# Antibody Fv mutants against a bacterial MmcQ/YjbR family protein

An arginine stood on a loop of the target, a bacterial MmcQ/YjbR family DNA-binding protein, three residues along from a tyrosine. The site also took in two nearby prolines and a separate stretch bearing a lysine and a tryptophan. All structures and binding effects described here were computed by a predictive model, and none was measured at the bench.

Target sequence: MNIETLQTICSAFPKVTEDIKWGDHLCFLIGEKMFCVGSLSTNFTCSFKASDEDFVTLTERPSIIPAPYMARHKWVLIEEPSALTLQEWEFYVTKSYQLVKSKLPKKYQ

Starting Fv: VH: QVQLVQSGAEVKKPGASVKVSCKAFGYTFTLDLTHWVRQAPGQGLEWVGWIYGYSGKTNYAQKFQGRVTMTRDTSISTAYMELSRLRSDDTAVYYCARGDDEGREFDIWGQGTMVTVSS VL: DIQMTQSPSSVSASVGDRVTIACRASESVGKGLNWYQQRPGKAPQLLIYAASTLQSGVPSRFSGSGSGTDFTLTINSLQPEDFATYYCQQSNYPPSTFGGGTKLEIK

This is the structural model for those sequences.
């Protein structure tokens, strides 16, 4: 997993836009709301929104913590690529997109 | 019900240190950044740094690097800011604040702690 | 560091007036611009975040606009409780920085 693979996953979702924030983070958005953030630094990290249940289970795993800035909103930070399998990356990033999209106005549904 | 309560006013001499406490109520302290912002008398607001409740990781404004230390005690939901080698231009009200949405706008502020540095 | 410049530094106005306060960033901050109100002797209170979103409980006479480098806070139909100092803050790039403040005084 790296920023290019993450971008490939996120770009496959409908109506996704990208933005670079904080100088070194690639943000993926639906309806002007972030659902996934990947680092552009040499050490890849990624944060995304989790369900209440997944937040608890994921943050119990090595190299996965409540995301700084966003933990109150159940975002997790994946501190290294190997903390998730590729199948888990696709699953949880997809679920993050769906969670954020579901709370948007109907015009984004 | 959500609030930040700070320790009382302090009077210090130049060269001393001060440690201000900030206790969180009504929210899960370990899931948030706690910021520190100061305001000299009659002046504007100046960001000092933050501490992450979960990890204790810190980020300090360059101006304060080497003089400020932020710590926390998760068991009592309390953040601390210690400023060393005080000088008269450190006289200010020191606020703690919670970051909201992306942890960067300050939606809850403590009442402030006046620190006076005089010889 | 991104410098935030507020203007004017003070303004005198009457109850019922419309007041506009400007904030300029030295570099683009996108929509990462927040506004605070500080009454004398009190802590600042968040009014507006993300340039234009009102914080819960803030009266609708307050509005914010702008993106990038140029931002405004507008108060329509000024009330007695609105006499305070107003600060903008950029929150998109560390370190977070504040404007110098605009003191709104009764005329």
């Amino acid at each position: 997993m790296n920023i290019e693979t993450l971008q490939t996953i996120c770009s496959a979702f409908p109506k996704v836009t990208e933005d670079i924030k904080w100088g070194d983070h690639l943000c993926f958005l639906i309806g002007e709301k972030m659902f996934c953030v990947g680092s552009l630094s040499t050490n890849f990290t990624c944060s995304f929104k989790a369900s209440d249940e997944d937040f608890v289970t994921l943050t119990e795993r090595p190299s996965i913590i409540p995301a700084p800035y966003m933990a109150r909103h159940k975002w997790v930070l994946i501190e290294e690529p190997s903390a998730l399998t590729l199948q888990e990356w696709e699953f949880y990033v997809t679920k993050s997109y769906q969670l954020v999209k579901s709370k948007l106005p109907k015009k984004y549904q | 019900q959500v609030q930040l309560v700070q320790s009382g006013a302090e009077v210090k001499k130049p060269g001393a240190s001060v440690k201000v406490s900030c206790k969180a109520f009504g929210y899960t302290f370990t899931l948030d950044l706690t910021h520190w912002v100061r305001q000299a008398p009659g002046q504007g607001l100046e960001w000092v740094g933050w501490i992450y409740g979960y990890s204790g990781k810190t980020n300090y404004a360059q101006k304060f690097q080497g003089r400020v230390t932020m710590t926390r005690d998760t068991s009592i939901s309390t953040a601390y800011m210690e400023l060393s080698r005080l000088r008269s231009d450190d006289t200010a009200v020191y606020y703690c604040a919670r970051g909201d949405d992306e942890g960067r706008e300050f939606d809850i502020w403590g009442q402030g702690t006046m620190v006076t540095v005089s010889s | 560091d991104i410098q935030m410049t507020q203007s004017p530094s003070s303004v005198s106005a009457s109850v019922g007036d419309r007041v506009t306060i400007a904030c300029r960033a030295s570099e683009s901050v996108g929509k990462g611009l927040n506004w605070y109100q500080q009454r004398p002797g009190k802590a600042p209170q968040l009014l507006i975040y993300a340039a234009s979103t009102l914080q819960s409980g803030v009266p609708s006479r307050f509005s914010g606009s702008g993106s990038g480098t140029d931002f405004t806070l507008t108060i329509n139909s000024l009330q007695p409780e609105d006499f305070a100092t107003y600060y903008c803050q950029q929150s998109n790039y560390p370190p977070s920085t504040f404007g110098g403040g605009t003191k709104l005084e009764i005329k």

HC and LC mark the antibody's heavy and light chains, and residues without a prefix belong to the target. Numbering is sequential along each chain, not by an antibody scheme.

In the starting model, HC Asp32 and HC Asp100 formed salt bridges with Arg72. HC Tyr52 and HC Tyr54 covered Ile65, Pro66 and Pro68, while HC Arg104 lay against Trp22 and Tyr69. Each mutant was built on and compared with the baseline, the best design up to that point.

## 1. HC Tyr54→Ile and HC Arg104→Tyr

HC Tyr54→Ile with HC Arg104→Tyr was predicted to weaken binding greatly. In the baseline, the CDR-H2 tyrosine rested on Ile65 and Pro66, and the CDR-H3 arginine on Trp22 and Tyr69. The mutant could not be placed reliably on the target, and the two effects could not be separated. Neither mutation was kept.

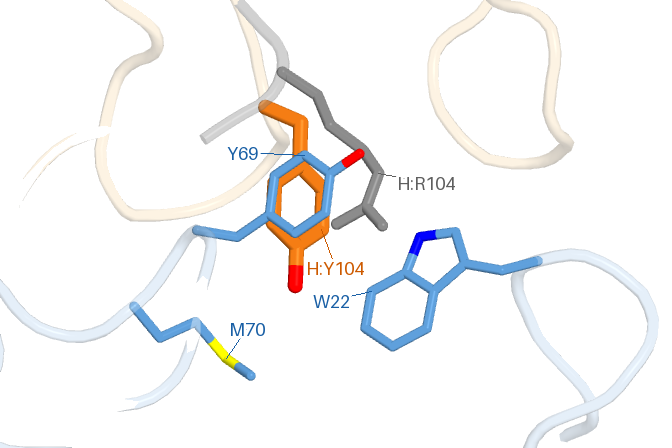
HC Arg104→Tyr, with the old side chain in gray, the new one in orange and target Trp22, Tyr69 and Met70 in blue. Throughout, dashed lines are the polar contacts of just the one model drawn; the text follows the consensus of the predictions, so the two can differ.

## 2. HC Asp101→Gly and LC Asn92→Arg

With HC Asp101→Gly and LC Asn92→Arg, predicted affinity rose, and this mutant became the baseline. In CDR-H3, the aspartate's hydrogen bond to His73 gave way to a backbone-to-backbone bond with Tyr69, perhaps allowed by glycine's flexibility. In CDR-L3, the asparagine had only grazed Lys21 and Trp22. The arginine formed a salt bridge with Asp19, a hydrogen bond to the Ile20 backbone and a main-chain bond with Trp22.

Elsewhere, HC Asp107 paired with Arg72 and LC Pro94 met Trp22, while HC Leu31 left Phe55 and HC Gly99 lost its bond to Arg72. Neither mutation could be credited alone.

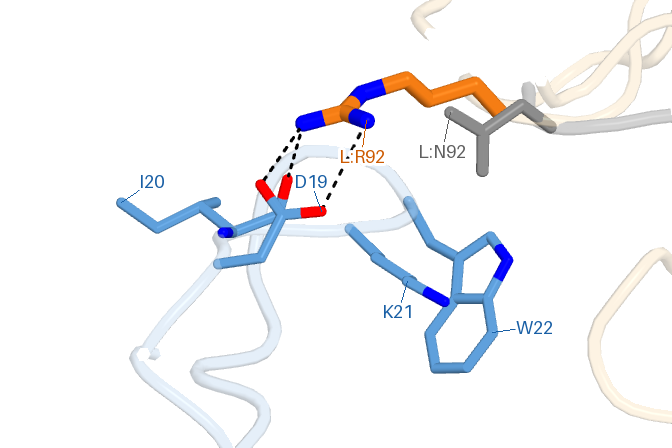
LC Asn92→Arg beside target Asp19, Ile20, Lys21 and Trp22.

## 3. HC Tyr52→Ile

HC Tyr52→Ile made predicted affinity fall sharply and was dropped. The CDR-H2 tyrosine had hydrogen-bonded to the Pro66 backbone and packed against Pro68. Isoleucine, shorter and without a hydroxyl, scarcely reached Pro68. Neighbours gained contacts, including a bond from HC Tyr54 to the Pro66 backbone, but these apparently did not compensate.

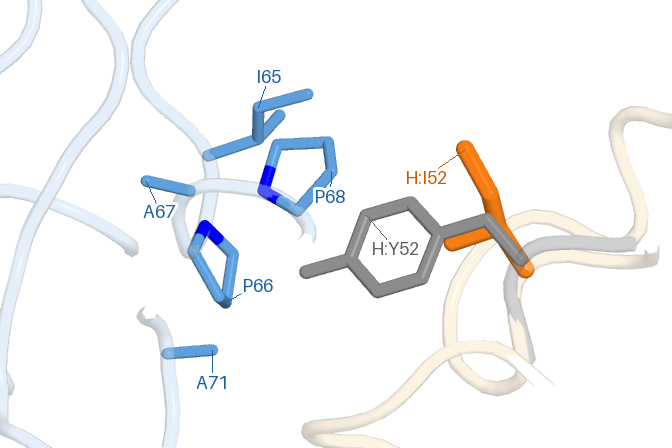
HC Tyr52→Ile with target Ile65 through Pro68 and Ala71.

## 4. HC Tyr52→Asp

HC Tyr52→Asp was predicted to weaken binding severely, leaving the baseline unchanged. No dependable complex emerged. Like isoleucine, aspartate lacks both a ring to cover Pro68 and a hydroxyl to donate to the Pro66 backbone, which plausibly explained both results.

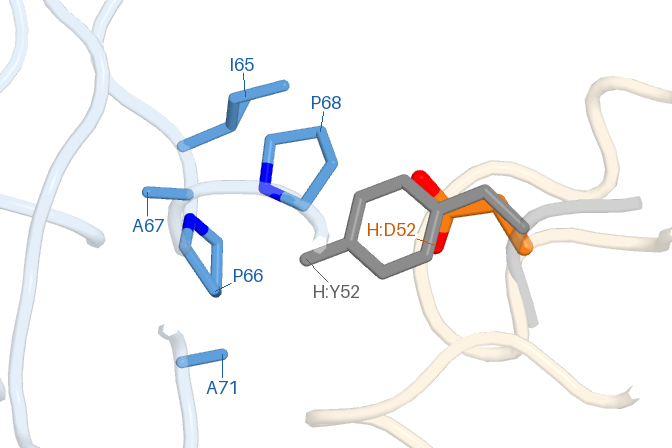
HC Tyr52→Asp near target Pro66, Pro68 and their neighbours.

## 5. HC Arg98→Gln

Predicted affinity fell steeply with HC Arg98→Gln, so the arginine stayed. This CDR-H3 residue had sat close to the like charge of Arg72, which glutamine only brushed. Removing an apparent repulsion might have been expected to help, and the contacts did not explain the loss.

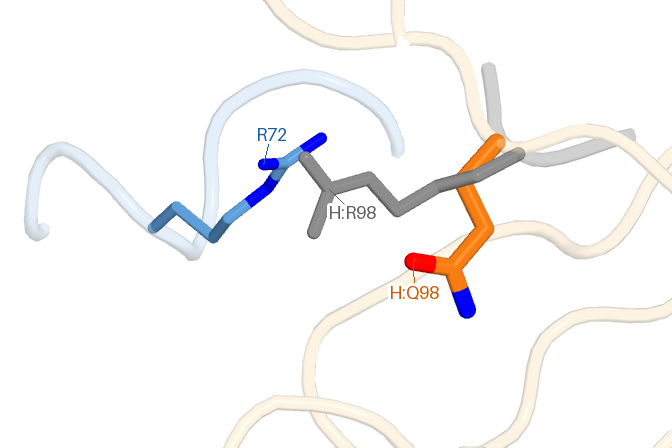
HC Arg98→Gln next to target Arg72.

## 6. LC Arg92→His

LC Arg92→His left predicted affinity about level and was not adopted. Histidine gave up the links to Asp19 and Ile20, but kept the main-chain bond with Trp22 and leaned on Lys21. HC Leu33 also reached Pro68, and HC His35 hydrogen-bonded to Tyr69. Either these gains offset the losses, or the Asp19 salt bridge had contributed little.

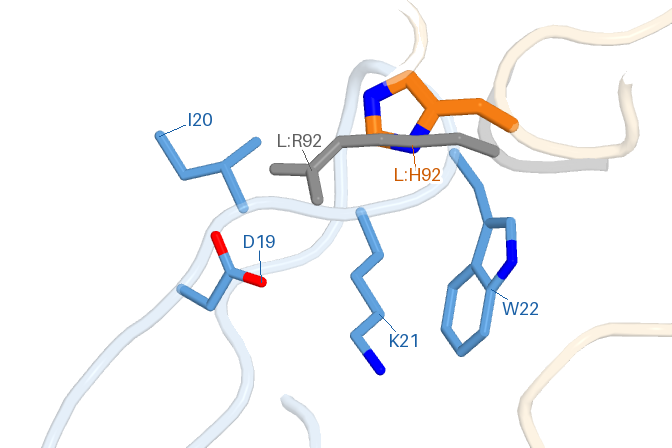
LC Arg92→His alongside target Asp19 through Trp22.

## 7. HC Asp32→Trp and HC Arg98→Asp

Together, HC Asp32→Trp and HC Arg98→Asp were predicted to weaken binding, and both were discarded. In CDR-H1, tryptophan still lay against Arg72 but could not replace the salt bridge, and HC Asp98 made no lasting target contact. The lost charge pair may have contributed. The contacts did not show why this fall was milder than with HC Arg98→Gln alone.

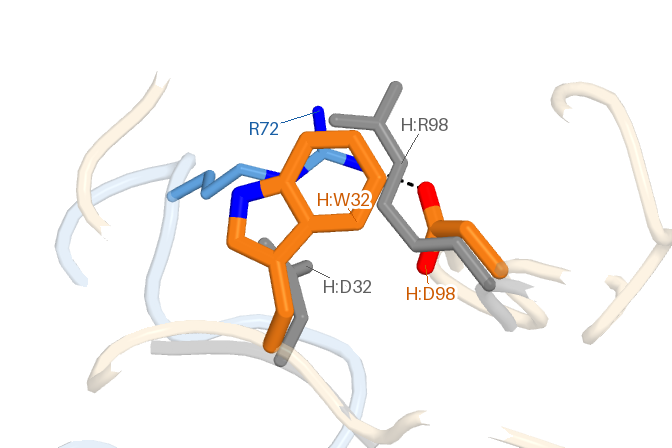
HC Asp32→Trp and HC Arg98→Asp around target Arg72.

## 8. HC Asp32→Tyr and LC Arg92→Val

Combining HC Asp32→Tyr with LC Arg92→Val brought a large fall in predicted affinity, and the baseline stood. The replaced side chains had formed salt bridges with Arg72 and Asp19, respectively, which neutral residues cannot do. The mutant's placement was too uncertain to assign new contacts.

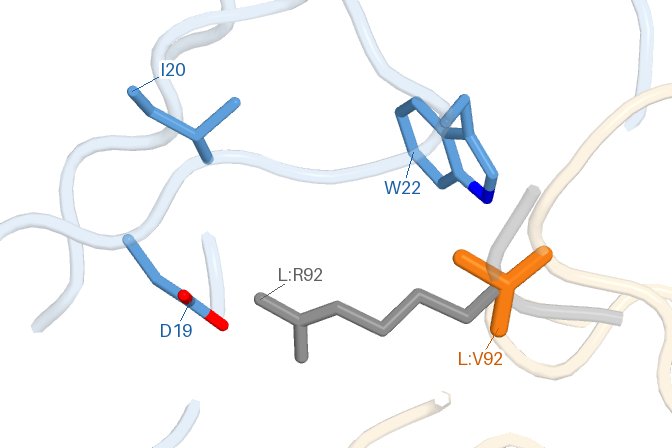
LC Arg92→Val, laid onto the baseline's pose, with target Asp19, Ile20 and Trp22.

## 9. HC Asp100→Leu

HC Asp100→Leu was predicted to weaken binding greatly and was set aside. The CDR-H3 aspartate had paired with Arg72 and hydrogen-bonded to His73. Leucine, similarly branched but nonpolar, made only glancing contact with Tyr69 and Arg72. HC Asp107 also lost its bridge to Arg72, and HC His35 its packing on Tyr69, suggesting that the carboxylate had helped organize its surroundings.

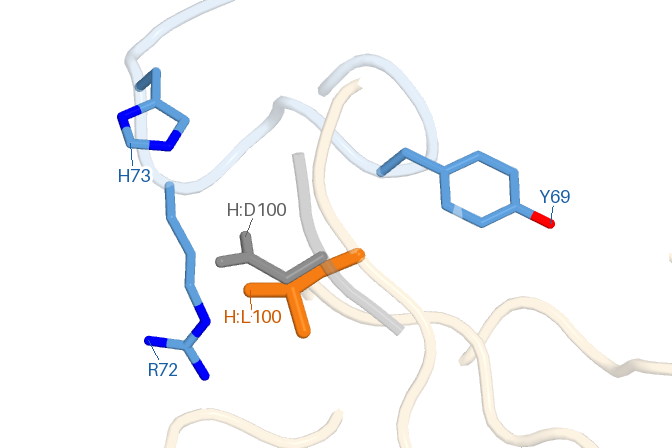
HC Asp100→Leu among target Tyr69, Arg72 and His73.

## 10. HC Tyr52→Arg and HC Arg104→Lys

After HC Tyr52→Arg and HC Arg104→Lys, predicted affinity fell far below the baseline, which was retained. The model gave no trustworthy arrangement. One mutation removed the ring from Pro68, and the other kept the charge beside Trp22 and Tyr69 but removed the flat guanidinium group that suits aromatic neighbours. Either could have been responsible.

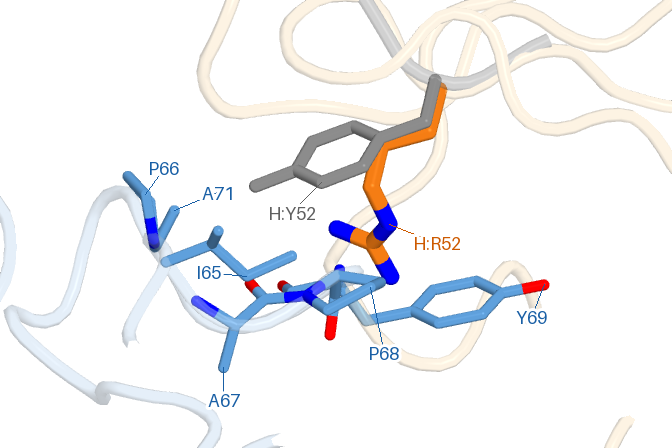
HC Tyr52→Arg, overlaid on the baseline's pose, with target Ile65 through Tyr69 and Ala71.

## 11. HC Tyr54→Phe and HC Arg104→Tyr

HC Tyr54→Phe plus HC Arg104→Tyr was predicted to weaken binding drastically and was not carried forward. No reliable complex was obtained. Phenylalanine preserved the ring that had covered Ile65 and Pro66, so suspicion fell on HC Arg104→Tyr, shared with mutant 1, although it was not tested alone.

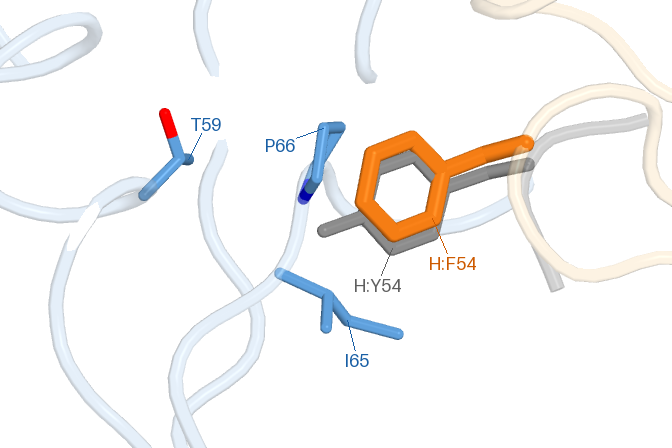
HC Tyr54→Phe with target Thr59, Ile65 and Pro66.

## 12. HC Asp32→Tyr

On its own, HC Asp32→Tyr made predicted affinity fall sharply, and the aspartate was retained. The model could not settle on a binding geometry. Loss of the Arg72 salt bridge, shared with the tryptophan mutant, was a likely cause, perhaps alongside added bulk. This mutation could have accounted for mutant 8 by itself.

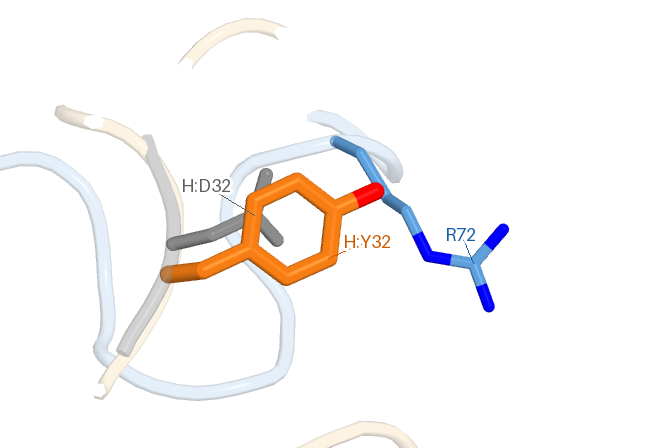
HC Asp32→Tyr beside target Arg72.

## 13. LC Gly32→Asp

LC Gly32→Asp was predicted to strengthen binding and entered the baseline. The CDR-L1 glycine had made no consistent contact, whereas aspartate packed against Lys21 and formed a salt bridge with it. HC Glu102 lost its own bridge to that lysine, and LC Tyr93 left Gly23.

Since Lys21 had merely changed partners, part of the benefit may have arisen elsewhere: HC Leu33 met Pro68, HC His35 hydrogen-bonded to Tyr69, and the LC Ser91 backbone bonded to Trp22.

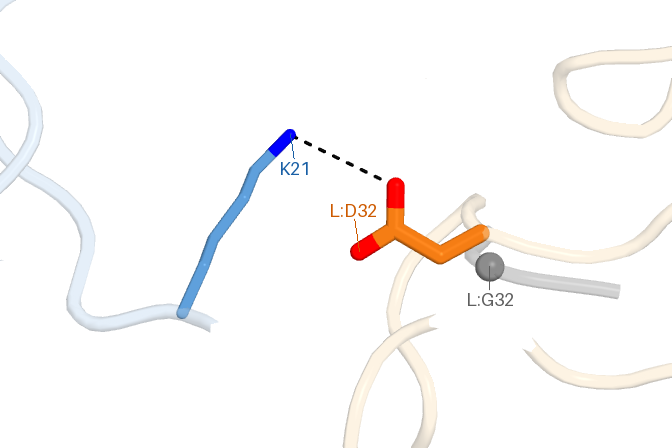
LC Gly32→Asp next to target Lys21.

## 14. HC Ser55→Asn

Predicted affinity rose with HC Ser55→Asn, which was carried forward. The CDR-H2 serine had no stable contact with the target, and the longer asparagine just reached Ile65. So faint a contact did not explain the gain.

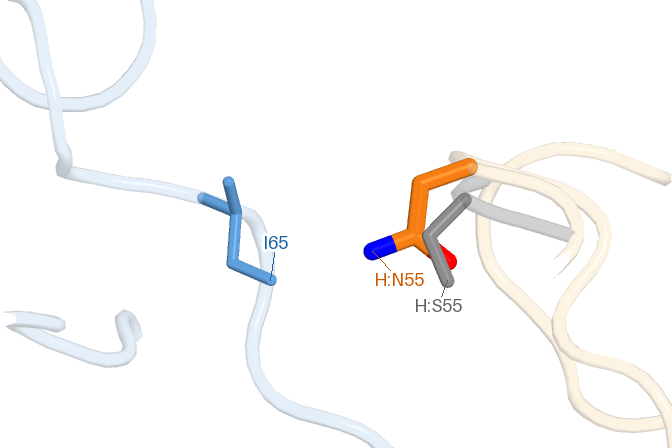
HC Ser55→Asn near target Ile65.

## 15. HC Gly99→Pro and HC Gly103→Tyr

The CDR-H3 pair HC Gly99→Pro and HC Gly103→Tyr was predicted to strengthen binding, and both were kept. Where glycine had skimmed Tyr69, proline packed against it, and its backbone hydrogen-bonded to Arg72. HC position 103 went from no persistent contact to a light touch on Lys21. HC Asp100 added packing on Arg72, while HC Glu102 left Met70 and bonded to Lys21 through its own backbone. Replacing two glycines may have stiffened the loop, but neither mutation was isolated.

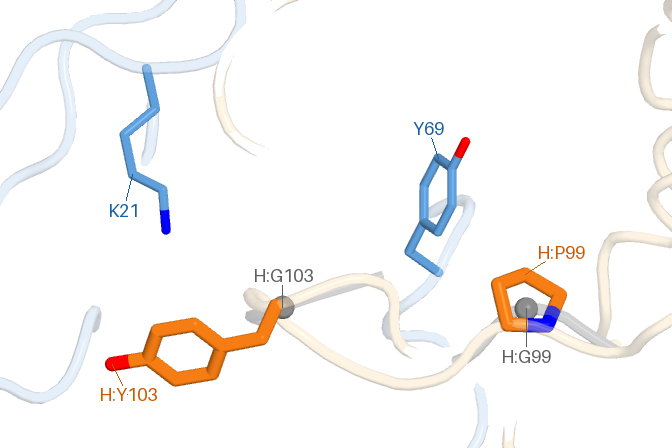
HC Gly99→Pro and HC Gly103→Tyr with target Lys21 and Tyr69.

## The final design

Mutant 15 was the best overall, with predicted affinity far above the start and a confidently modelled interface. It carried HC Ser55→Asn, HC Gly99→Pro, HC Asp101→Gly, HC Gly103→Tyr, LC Gly32→Asp and LC Asn92→Arg.

Final Fv: VH: QVQLVQSGAEVKKPGASVKVSCKAFGYTFTLDLTHWVRQAPGQGLEWVGWIYGYNGKTNYAQKFQGRVTMTRDTSISTAYMELSRLRSDDTAVYYCARPDGEYREFDIWGQGTMVTVSS VL: DIQMTQSPSSVSASVGDRVTIACRASESVGKDLNWYQQRPGKAPQLLIYAASTLQSGVPSRFSGSGSGTDFTLTINSLQPEDFATYYCQQSRYPPSTFGGGTKLEIK

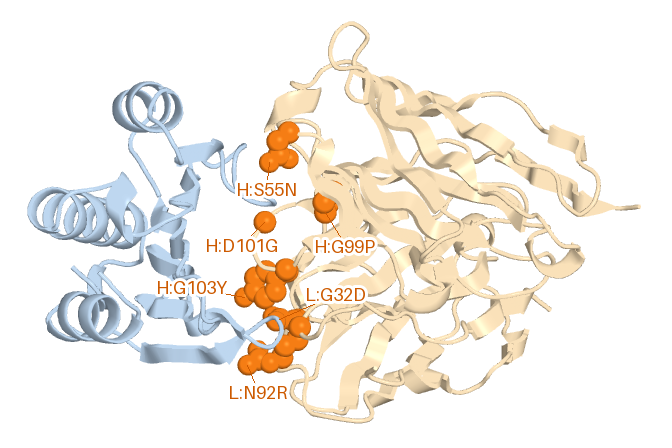
The whole final complex, with the target in pale blue, the Fv in pale orange and side chains that differ from the start as orange spheres.

## What this target wanted

The predictions favored carboxylates around Arg72, supplied by HC Asp32, HC Asp100 and HC Asp107. Along Pro66 and Pro68 they preferred tyrosine at HC 52, flanked by HC Tyr54 and HC Asn55. Tyr69 was best served in designs with a backbone bond from HC Gly101 and packing from HC Pro99 and HC Arg104. On the light chain, they favored an acid at LC 32 facing Lys21, and either arginine or histidine at LC 92, bonded to the Trp22 backbone.

The predictions argued against bulky neutral residues at HC 32 or HC 100, against replacing HC Tyr52, and against removing HC Arg98 merely because its charge looked misplaced. Replacing HC Arg104 also appeared costly, though that evidence came only from double mutants.